# Changing a minibinder against PyrR, variant by variant

The target was the bacterial bifunctional protein PyrR.

Target sequence: MEMEKRTPVLDGQGINTVLIRLAREIIQRHTNLEPLVIIGVHTRGVHLARRLADTIAEINGRAIPTGDIDITLYRDDWTKIGYSPVVQSTQIGFPIDDKTVILVDDVLFTGRTTRAALDALTDFGRPAKVELAVLVDREGMRELPIQADYVGMFVKTDKAEMVNVLLSETDGEDAVVVNTP

Starting minibinder: NRRRRRRLREELKVQIRSVKRALRALIRAQARLAQRGGGEDDEEERRAIAGQKEELKRILNALFAQFQEVQRQQ

A model of the two together, with the target as the first chain:
């Protein structure tokens, strides 16, 4: 029995439509896709990054190198998060020096995940540029001066609410939901 | 008993930070080796770094679990 209310905000067709728009925005802002690589932040950012790269390839005919990054090692709040972090694998099978990295995550909340991802990238090389793409920007919740370059949708929530992105790869369905305690 | 738990928590923090530094150094070394190309002389070094990296991940995850257990006992 669930005590929480789940409010759907976006369904699977909506997620796909948003990803097509984000892919077109990336293509529009980059006259040359050759130096472009895409890196997803574990876990759901990885699946979104793969879908985004596939969508770009469908539109433009160009396969974009795609990797994943685990940010657990680079978190600055591990003493305070209330659960045991687990360092997992990072897979970046291409050089990032002088590349434009599109970093992909599911939700931009405080910005602390993005900061950790930027720190993680410094161990792999020095990109010419890093851009951030998120499916959801949770408005008004930043704790760091961080903003995404590509935003799927903006969601306003109360502090007690949570925004969850559900993806078929991990959750068995595609949805963006707001959970109210 | 509170003093002992506090000392253990601080010791675990120091160990965690030390293992994190070592693991980051291995990640950087692995990245630099990949940039130098893939000669057969380098393959043994690549395997050794990968093995050391996996060992440090295991150690770090165990330290995180110990830290959380000490936190719960408060």
């Amino acid at each position: 029995m669930e005590m929480e209310k789940r409010t759907p905000v976006l369904d699977g067709q909506g997620i796909n439509t948003v990803l097509i728009r984000l892919a077109r925005e990336i293509i529009q802002r980059h006259t040359n896709l050759e130096p472009l690589v895409i890196i997803g932040v574990h876990t759901r950012g990885v699946h979104l990054a793969r879908r985004l790269a596939d969508t770009i390839a469908e539109i433009n005919g160009r396969a974009i190198p795609t990797g994943d990054i685990d940010i657990t090692l680079y978190r600055d709040d591990w003493t305070k998060i209330g659960y045991s972090p687990v360092v997992q694998s990072t897979q970046i099978g291409f050089p990032i020096d002088d590349k434009t990295v599109i970093l992909v995550d599911d939700v931009l909340f405080t910005g602390r995940t993005t900061r950790a991802a930027l720190d993680a990238l410094t161990d792999f090389g020095r990109p010419a540029k890093v851009e951030l793409a998120v499916l959801v920007d949770r408005e008004g919740m930043r704790e760091l001066p961080i903003q995404a370059d590509y935003v799927g949708m903006f969601v306003k929530t109360d502090k007690a609410e949570m925004v969850n992105v559900l993806l078929s790869e991990t959750d068995g369905e595609d949805a963006v939901v707001v959970n109210t305690p | 008993n509170r003093r002992r738990r506090r000392r253990l928590r601080e010791e675990l923090k120091v160990q965690i930070r030390s293992v994190k530094r070592a693991l980051r150094a291995l990640i950087r070394a692995q990245a630099r080796l990949a940039q130098r190309g893939g000669g057969e002389d380098d393959e043994e070094e690549r395997r050794a770094i990968a093995g050391q990296k996996e060992e440090l991940k295991r150690i770090l995850n165990a330290l995180f679990a110990q830290f959380q257990e000490v936190q719960r006992q408060q």

All structures and outcomes here are computational predictions, and none has been confirmed by experiment.

## I16L + R28N

In the starting design, the first baseline, binder Ile16 rested against target Trp78, and binder Arg28 formed a salt bridge with target Asp123. The predicted affinity with I16L + R28N fell far below the baseline's. No reliable bound structure emerged, so the loss of the charge pair is only a possible cause.

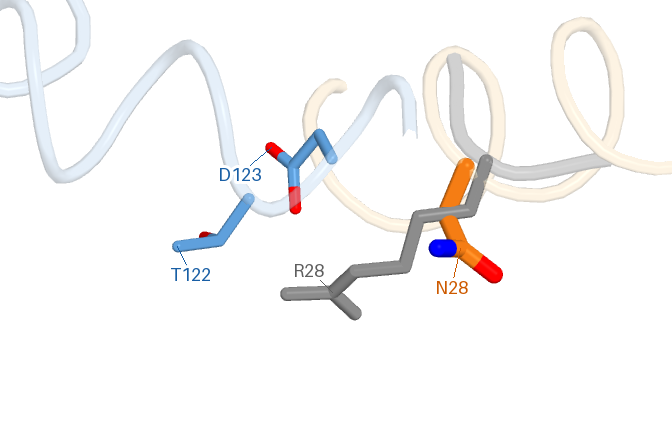
R28N beside target Thr122 and Asp123, with the old side chain in gray, the new one in orange and target residues in blue. Dashes in these pictures mark polar contacts in a single prediction; a bond that most other predictions lack is treated as absent in the text.

## F64L + F67T

On the binder's second helix, Phe64 touched target Trp78 and Pro85, while Phe67 touched target Trp78 and Thr79. When F64L + F67T was modeled, the complex was strongly destabilized. Leu64 kept both partners, but Thr67 made no lasting contact. The smaller side chains probably covered the target's broad tryptophan ring less well.

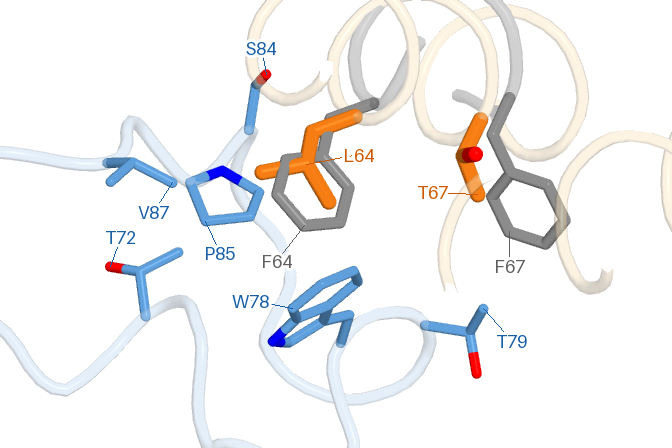
F64L + F67T near target Trp78, Thr79 and Pro85.

## F64I + F67M

This variant replaced the same two rings beside target Trp78 with isoleucine and methionine. The computed verdict was greatly reduced binding. The binder could not be placed with confidence, but the result suggests that hydrophobicity alone was not enough at this pair of positions.

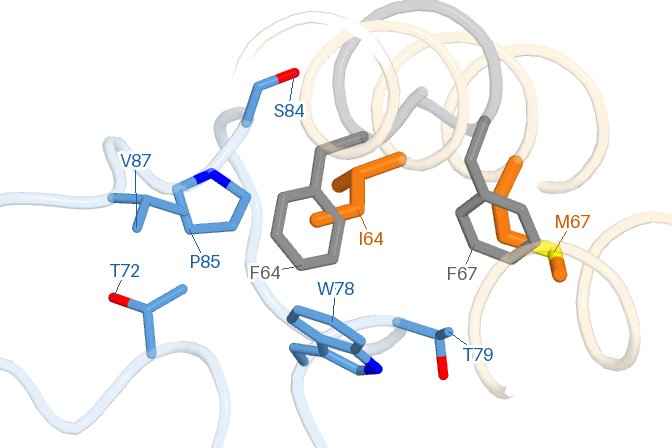
F64I + F67M near target Trp78, Thr79 and Pro85.

## R24S + K57R + Q68N

Binder Arg24 formed salt bridges with target Asp119 and Asp123, Lys57 hydrogen-bonded to target Ser89, and Gln68 to the backbone of target Tyr83. The affinity predicted for R24S + K57R + Q68N trailed the baseline's by a wide margin. There was no dependable structure to inspect. Serine cannot form those salt bridges, though any of the changes might have contributed.

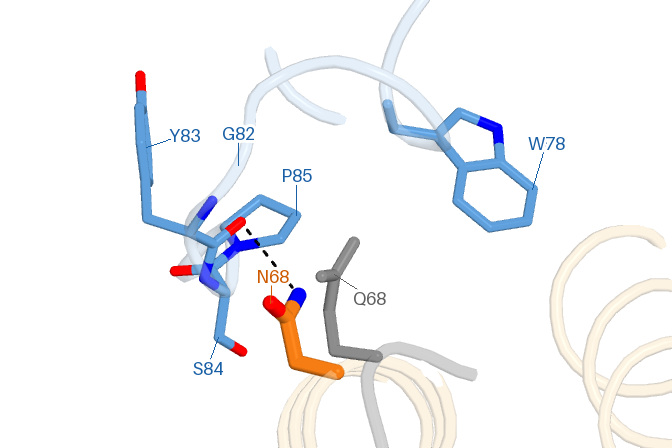
Q68N beside target Gly82, Tyr83 and Ser84.

## I16L + F64W + Q68H

Binder Ile16 and Phe64 both touched target Trp78, and Gln68 lay against target Tyr83 and Ser84. With all three changed, the modeled complex was destabilized. Leu16 and Trp64 still reached the tryptophan, and Trp64 and His68 hydrogen-bonded to the target's loop backbone. Contacts disappeared elsewhere, including binder Lys13 on target Trp78, perhaps because the larger rings shifted the fit.

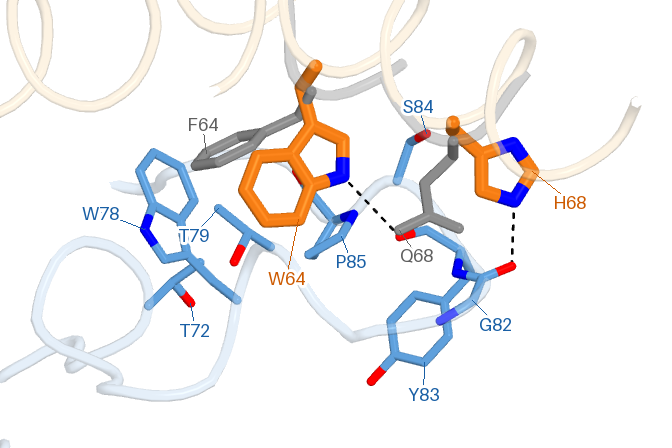
F64W + Q68H among target Trp78, Gly82, Tyr83 and Pro85.

## I27H + Q35M

On the binder's first helix, Ile27 leaned on target Phe124 and Gln35 hydrogen-bonded to target Asp97. The verdict on I27H + Q35M was reduced predicted binding. His27 touched target Thr90 and Phe124 and hydrogen-bonded to target Tyr74, while Met35 merely rested against the aspartate. Losing that polar partner, or partly burying histidine, may have outweighed the gains.

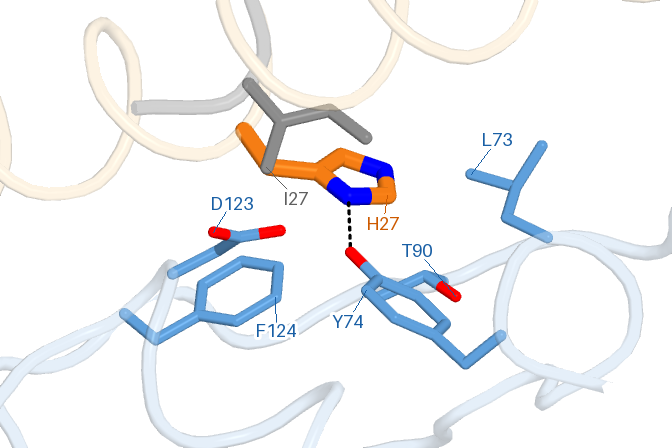
I27H near target Tyr74, Thr90 and Phe124.

## A34I + K57R

Binder Ala34 had no consistent contact, while Lys57 touched target Val87 and hydrogen-bonded to target Ser89. The predicted affinity conferred by A34I + K57R exceeded the baseline's, and this variant became the new baseline.

Ile34 reached target Gly93, Phe94 and Pro95. Arg57 lay along target Val87 and Gln88, hydrogen-bonding to the valine's backbone. Covering a nonpolar stretch of loop and securing a backbone group could both have helped.

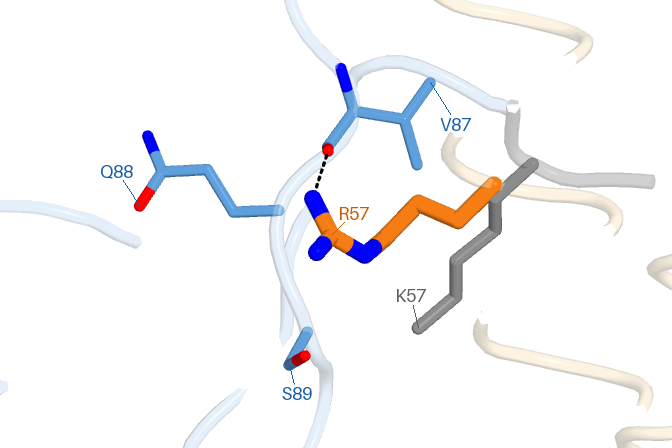
K57R beside target Val87, Gln88 and Ser89.

## I27Y + F67Y

Binder Ile27 contacted target Phe124, and Phe67 contacted target Trp78 and Thr79. When both were modeled as tyrosine, the complex was essentially unaffected, so the baseline stayed. Tyr67 preserved the ring's contacts, and Tyr27 added target Leu73 and Thr90. Binder Arg24 lost its contact with that leucine, possibly offsetting the gain.

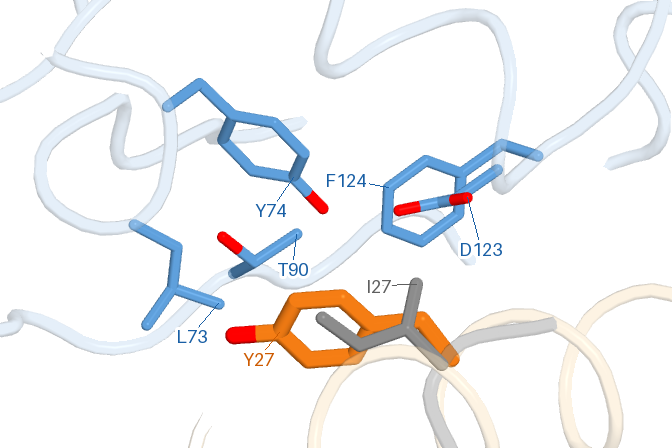
I27Y near target Leu73, Thr90 and Phe124.

## K13Y + I27K + F67Y

Binder Lys13 and Phe67 sat against target Trp78, with Ile27 against target Phe124. The computed verdict on this trio of changes was much weaker binding. All three new residues kept those partners, so the contacts explain little. One plausible cost was placing the charge of Lys27 beside a nonpolar ring.

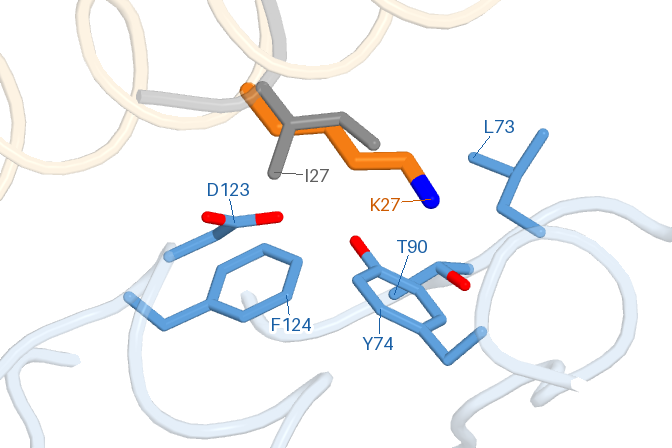
I27K near target Leu73, Asp123 and Phe124.

## Q68F + Q71K

In the baseline, binder Gln68 and Gln71 hydrogen-bonded to the backbone of target Gly82 and Thr79, respectively. The expected affinity with Q68F + Q71K roughly equaled the baseline's, and the pair was not adopted. Lys71 kept its bond. Phe68 exchanged a hydrogen bond for wider packing that included target Trp78, Ile81 and Pro85, apparently an even trade.

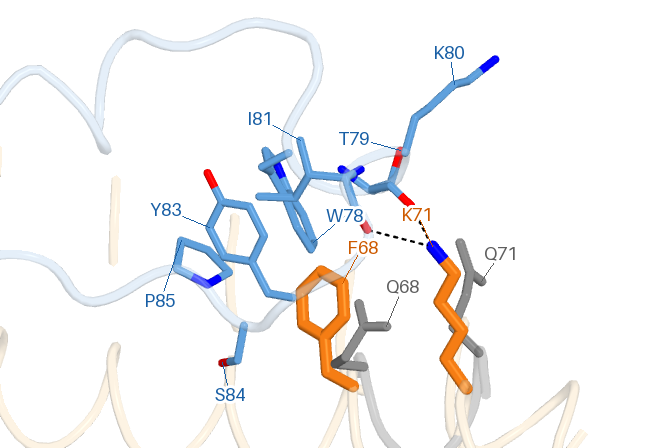
Q68F + Q71K near target Trp78, Thr79, Ile81 and Tyr83.

## I34L + Q68S

Binder Ile34 covered target Gly93 through Pro95, and Gln68 covered target Gly82 through Ser84. Modeling I34L + Q68S left the complex about as stable as before, and the baseline stood. Leu34 retained target Gly93 and Phe94, while Ser68 touched only target Ser84. A new hydrogen bond from the backbone of binder Phe64 to that serine may have compensated.

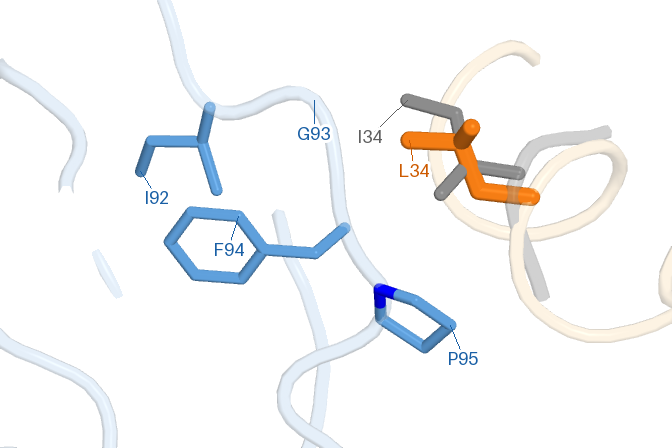
I34L beside target Gly93, Phe94 and Pro95.

## K20L + F64V

Binder Lys20 lay against target Leu73, and Phe64 against target Trp78 and Pro85. The verdict on K20L + F64V was a large drop in predicted binding. Leu20 kept its partner, but Val64 touched target Leu73 and Pro85 without reaching the tryptophan. Binder Lys13 lost that ring too, suggesting that the packing around it had loosened.

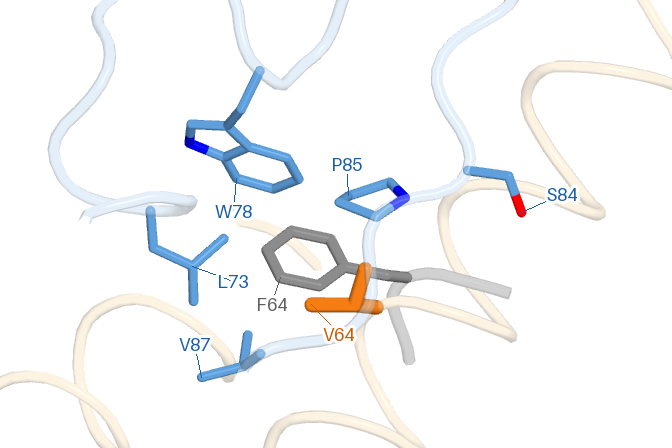
F64V near target Leu73, Trp78 and Pro85.

## Q35V + R57Y

Binder Gln35 touched target Asp97, while Arg57 hydrogen-bonded to the backbone of target Val87. The computed affinity with Q35V + R57Y trailed the baseline's. Val35 only grazed target Pro95, and Tyr57 rested on target Val87 and Ser89 without the hydrogen bond. Either loss could have weakened the hold on these loop residues.

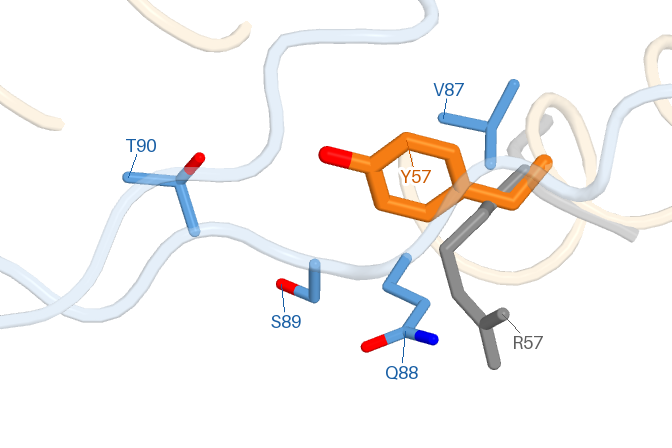
R57Y beside target Val87, Gln88 and Ser89.

## R17E + I27Y + Q71K

Binder Arg17 just brushed target Trp78, Ile27 touched target Phe124, and Gln71 hydrogen-bonded to the backbone of target Thr79. When R17E + I27Y + Q71K was modeled, the complex was stabilized, and all three changes joined the baseline.

Glu17 hydrogen-bonded to target Trp78, presumably through the ring's NH. Tyr27 spanned target Leu73, Thr90 and Phe124, and Lys71 bonded to the backbone of target Thr79 and Ile81. I27Y and Q71K had each appeared in a neutral variant, which makes R17E a tempting explanation, but the benefit may have needed the combination.

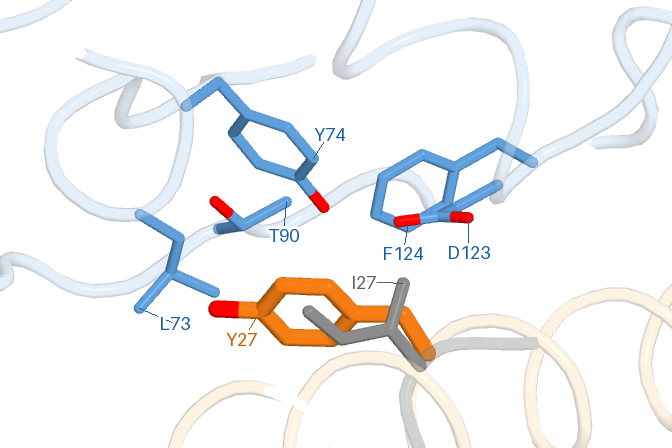
I27Y among target Leu73, Tyr74, Thr90 and Phe124.

## K13L + Y27P

Binder Lys13 touched target Trp78 and Thr79, and Tyr27 touched target Leu73, Thr90 and Phe124. The computed verdict on K13L + Y27P was sharply reduced binding. Leu13 kept only the tryptophan, Pro27 met target Asp123 and Phe124, and binder Glu17 and Lys20 lost their hydrogen bonds. Proline lacks the backbone NH that a helix relies on, so it may have distorted the first helix.

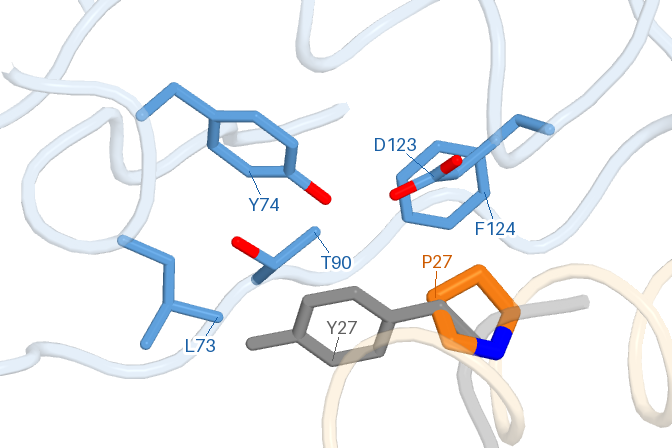
Y27P near target Leu73, Asp123 and Phe124.

## K13F + R24L + I34Y

Binder Lys13 contacted target Trp78 and Thr79, Arg24 paired with target Asp123, and Ile34 covered target Gly93 through Pro95. The affinity predicted after these three changes fell short of the baseline's. Phe13 kept its partners, Leu24 touched target Leu73 and Tyr74, and Tyr34 missed the proline. The lost salt bridge was a plausible contributor.

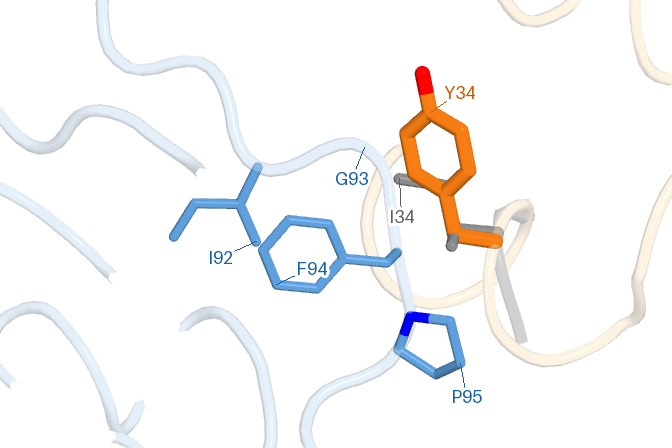
I34Y beside target Gly93, Phe94 and Pro95.

## A31L + Q35R + K53R

Binder Ala31 touched target Phe124, Gln35 skimmed target Pro95 and Asp97, and Lys53 hydrogen-bonded to the backbone of target Thr90. With A31L + Q35R + K53R, the modeled complex was about as stable, so the baseline remained. Leu31 added target Gly125, Arg35 formed a salt bridge with target Asp97, and Arg53 kept the backbone bond. The new charge pair may have barely repaid the cost of displacing water.

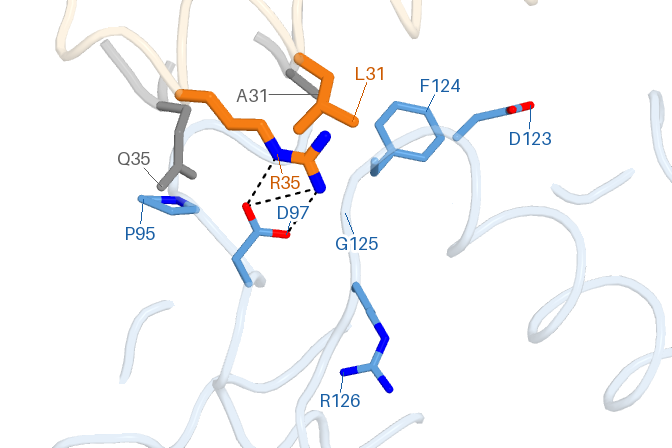
A31L + Q35R near target Asp97, Phe124 and Gly125.

## R28Y + Q68I

Binder Arg28 formed a salt bridge with target Asp123, and Gln68 hydrogen-bonded to the backbone of target Ile81 and Tyr83. The verdict on R28Y + Q68I was weaker predicted binding. Tyr28 hardly reached the aspartate, and Ile68 touched target Tyr83 and Ser84 without hydrogen bonds. Both positions seem to have given up polar interactions for little in return.

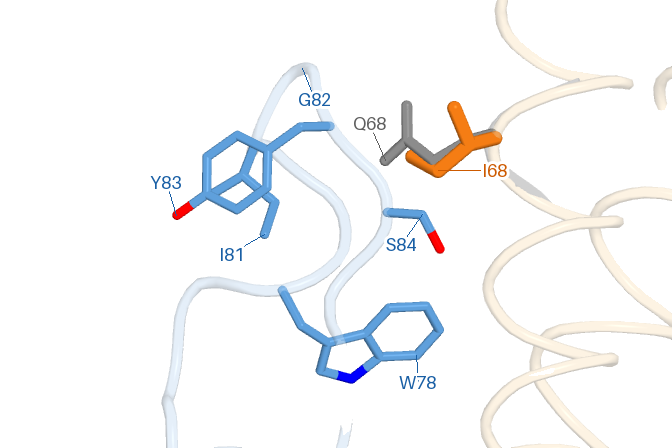
Q68I near target Ile81, Tyr83 and Ser84.

## The final design

The best design combined A34I + K57R with R17E + I27Y + Q71K. It was predicted to bind better than the starting minibinder, with a confidently modeled interface.

Final sequence: NRRRRRRLREELKVQIESVKRALRALYRAQARLIQRGGGEDDEEERRAIAGQKEELRRILNALFAQFQEVKRQQ

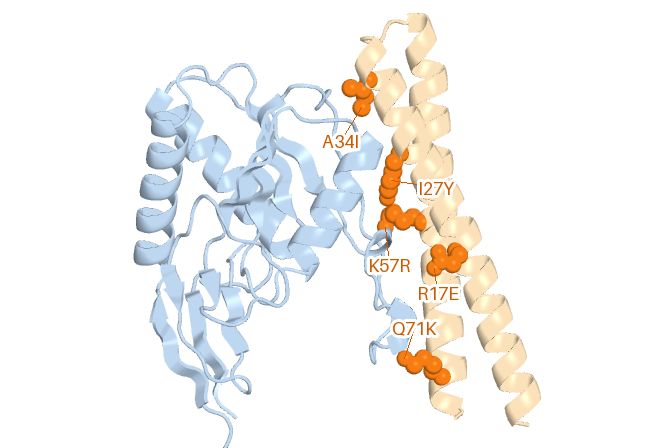
The whole final complex, with the target in pale blue, the binder in pale orange and side chains that differ from the start as orange spheres.

## What PyrR wants from a binder

The predictions favor surrounding target Trp78 with Phe64, an aromatic ring at binder position 67, and support from binder Lys13, Ile16 and Glu17. They also favor arginines at binder positions 24 and 28, facing target Asp123. Nearby, binder Lys20, Leu23 and Tyr27 cover target Leu73, with the tyrosine extending to target Phe124, and isoleucine or leucine at binder position 34 suits the patch around target Phe94.

The target's backbone from Thr79 to Thr90 suits hydrogen-bonding side chains, here binder Lys53, Arg57, Asn61, Gln68 and Lys71, although position 68 also tolerated phenylalanine and serine.

The models argue against replacing binder Phe64, removing the arginine at 24 or 28, or putting lysine or proline at 27. Every variant that did so fared worse, but each carried other changes too, so these lessons about single positions remain inferences.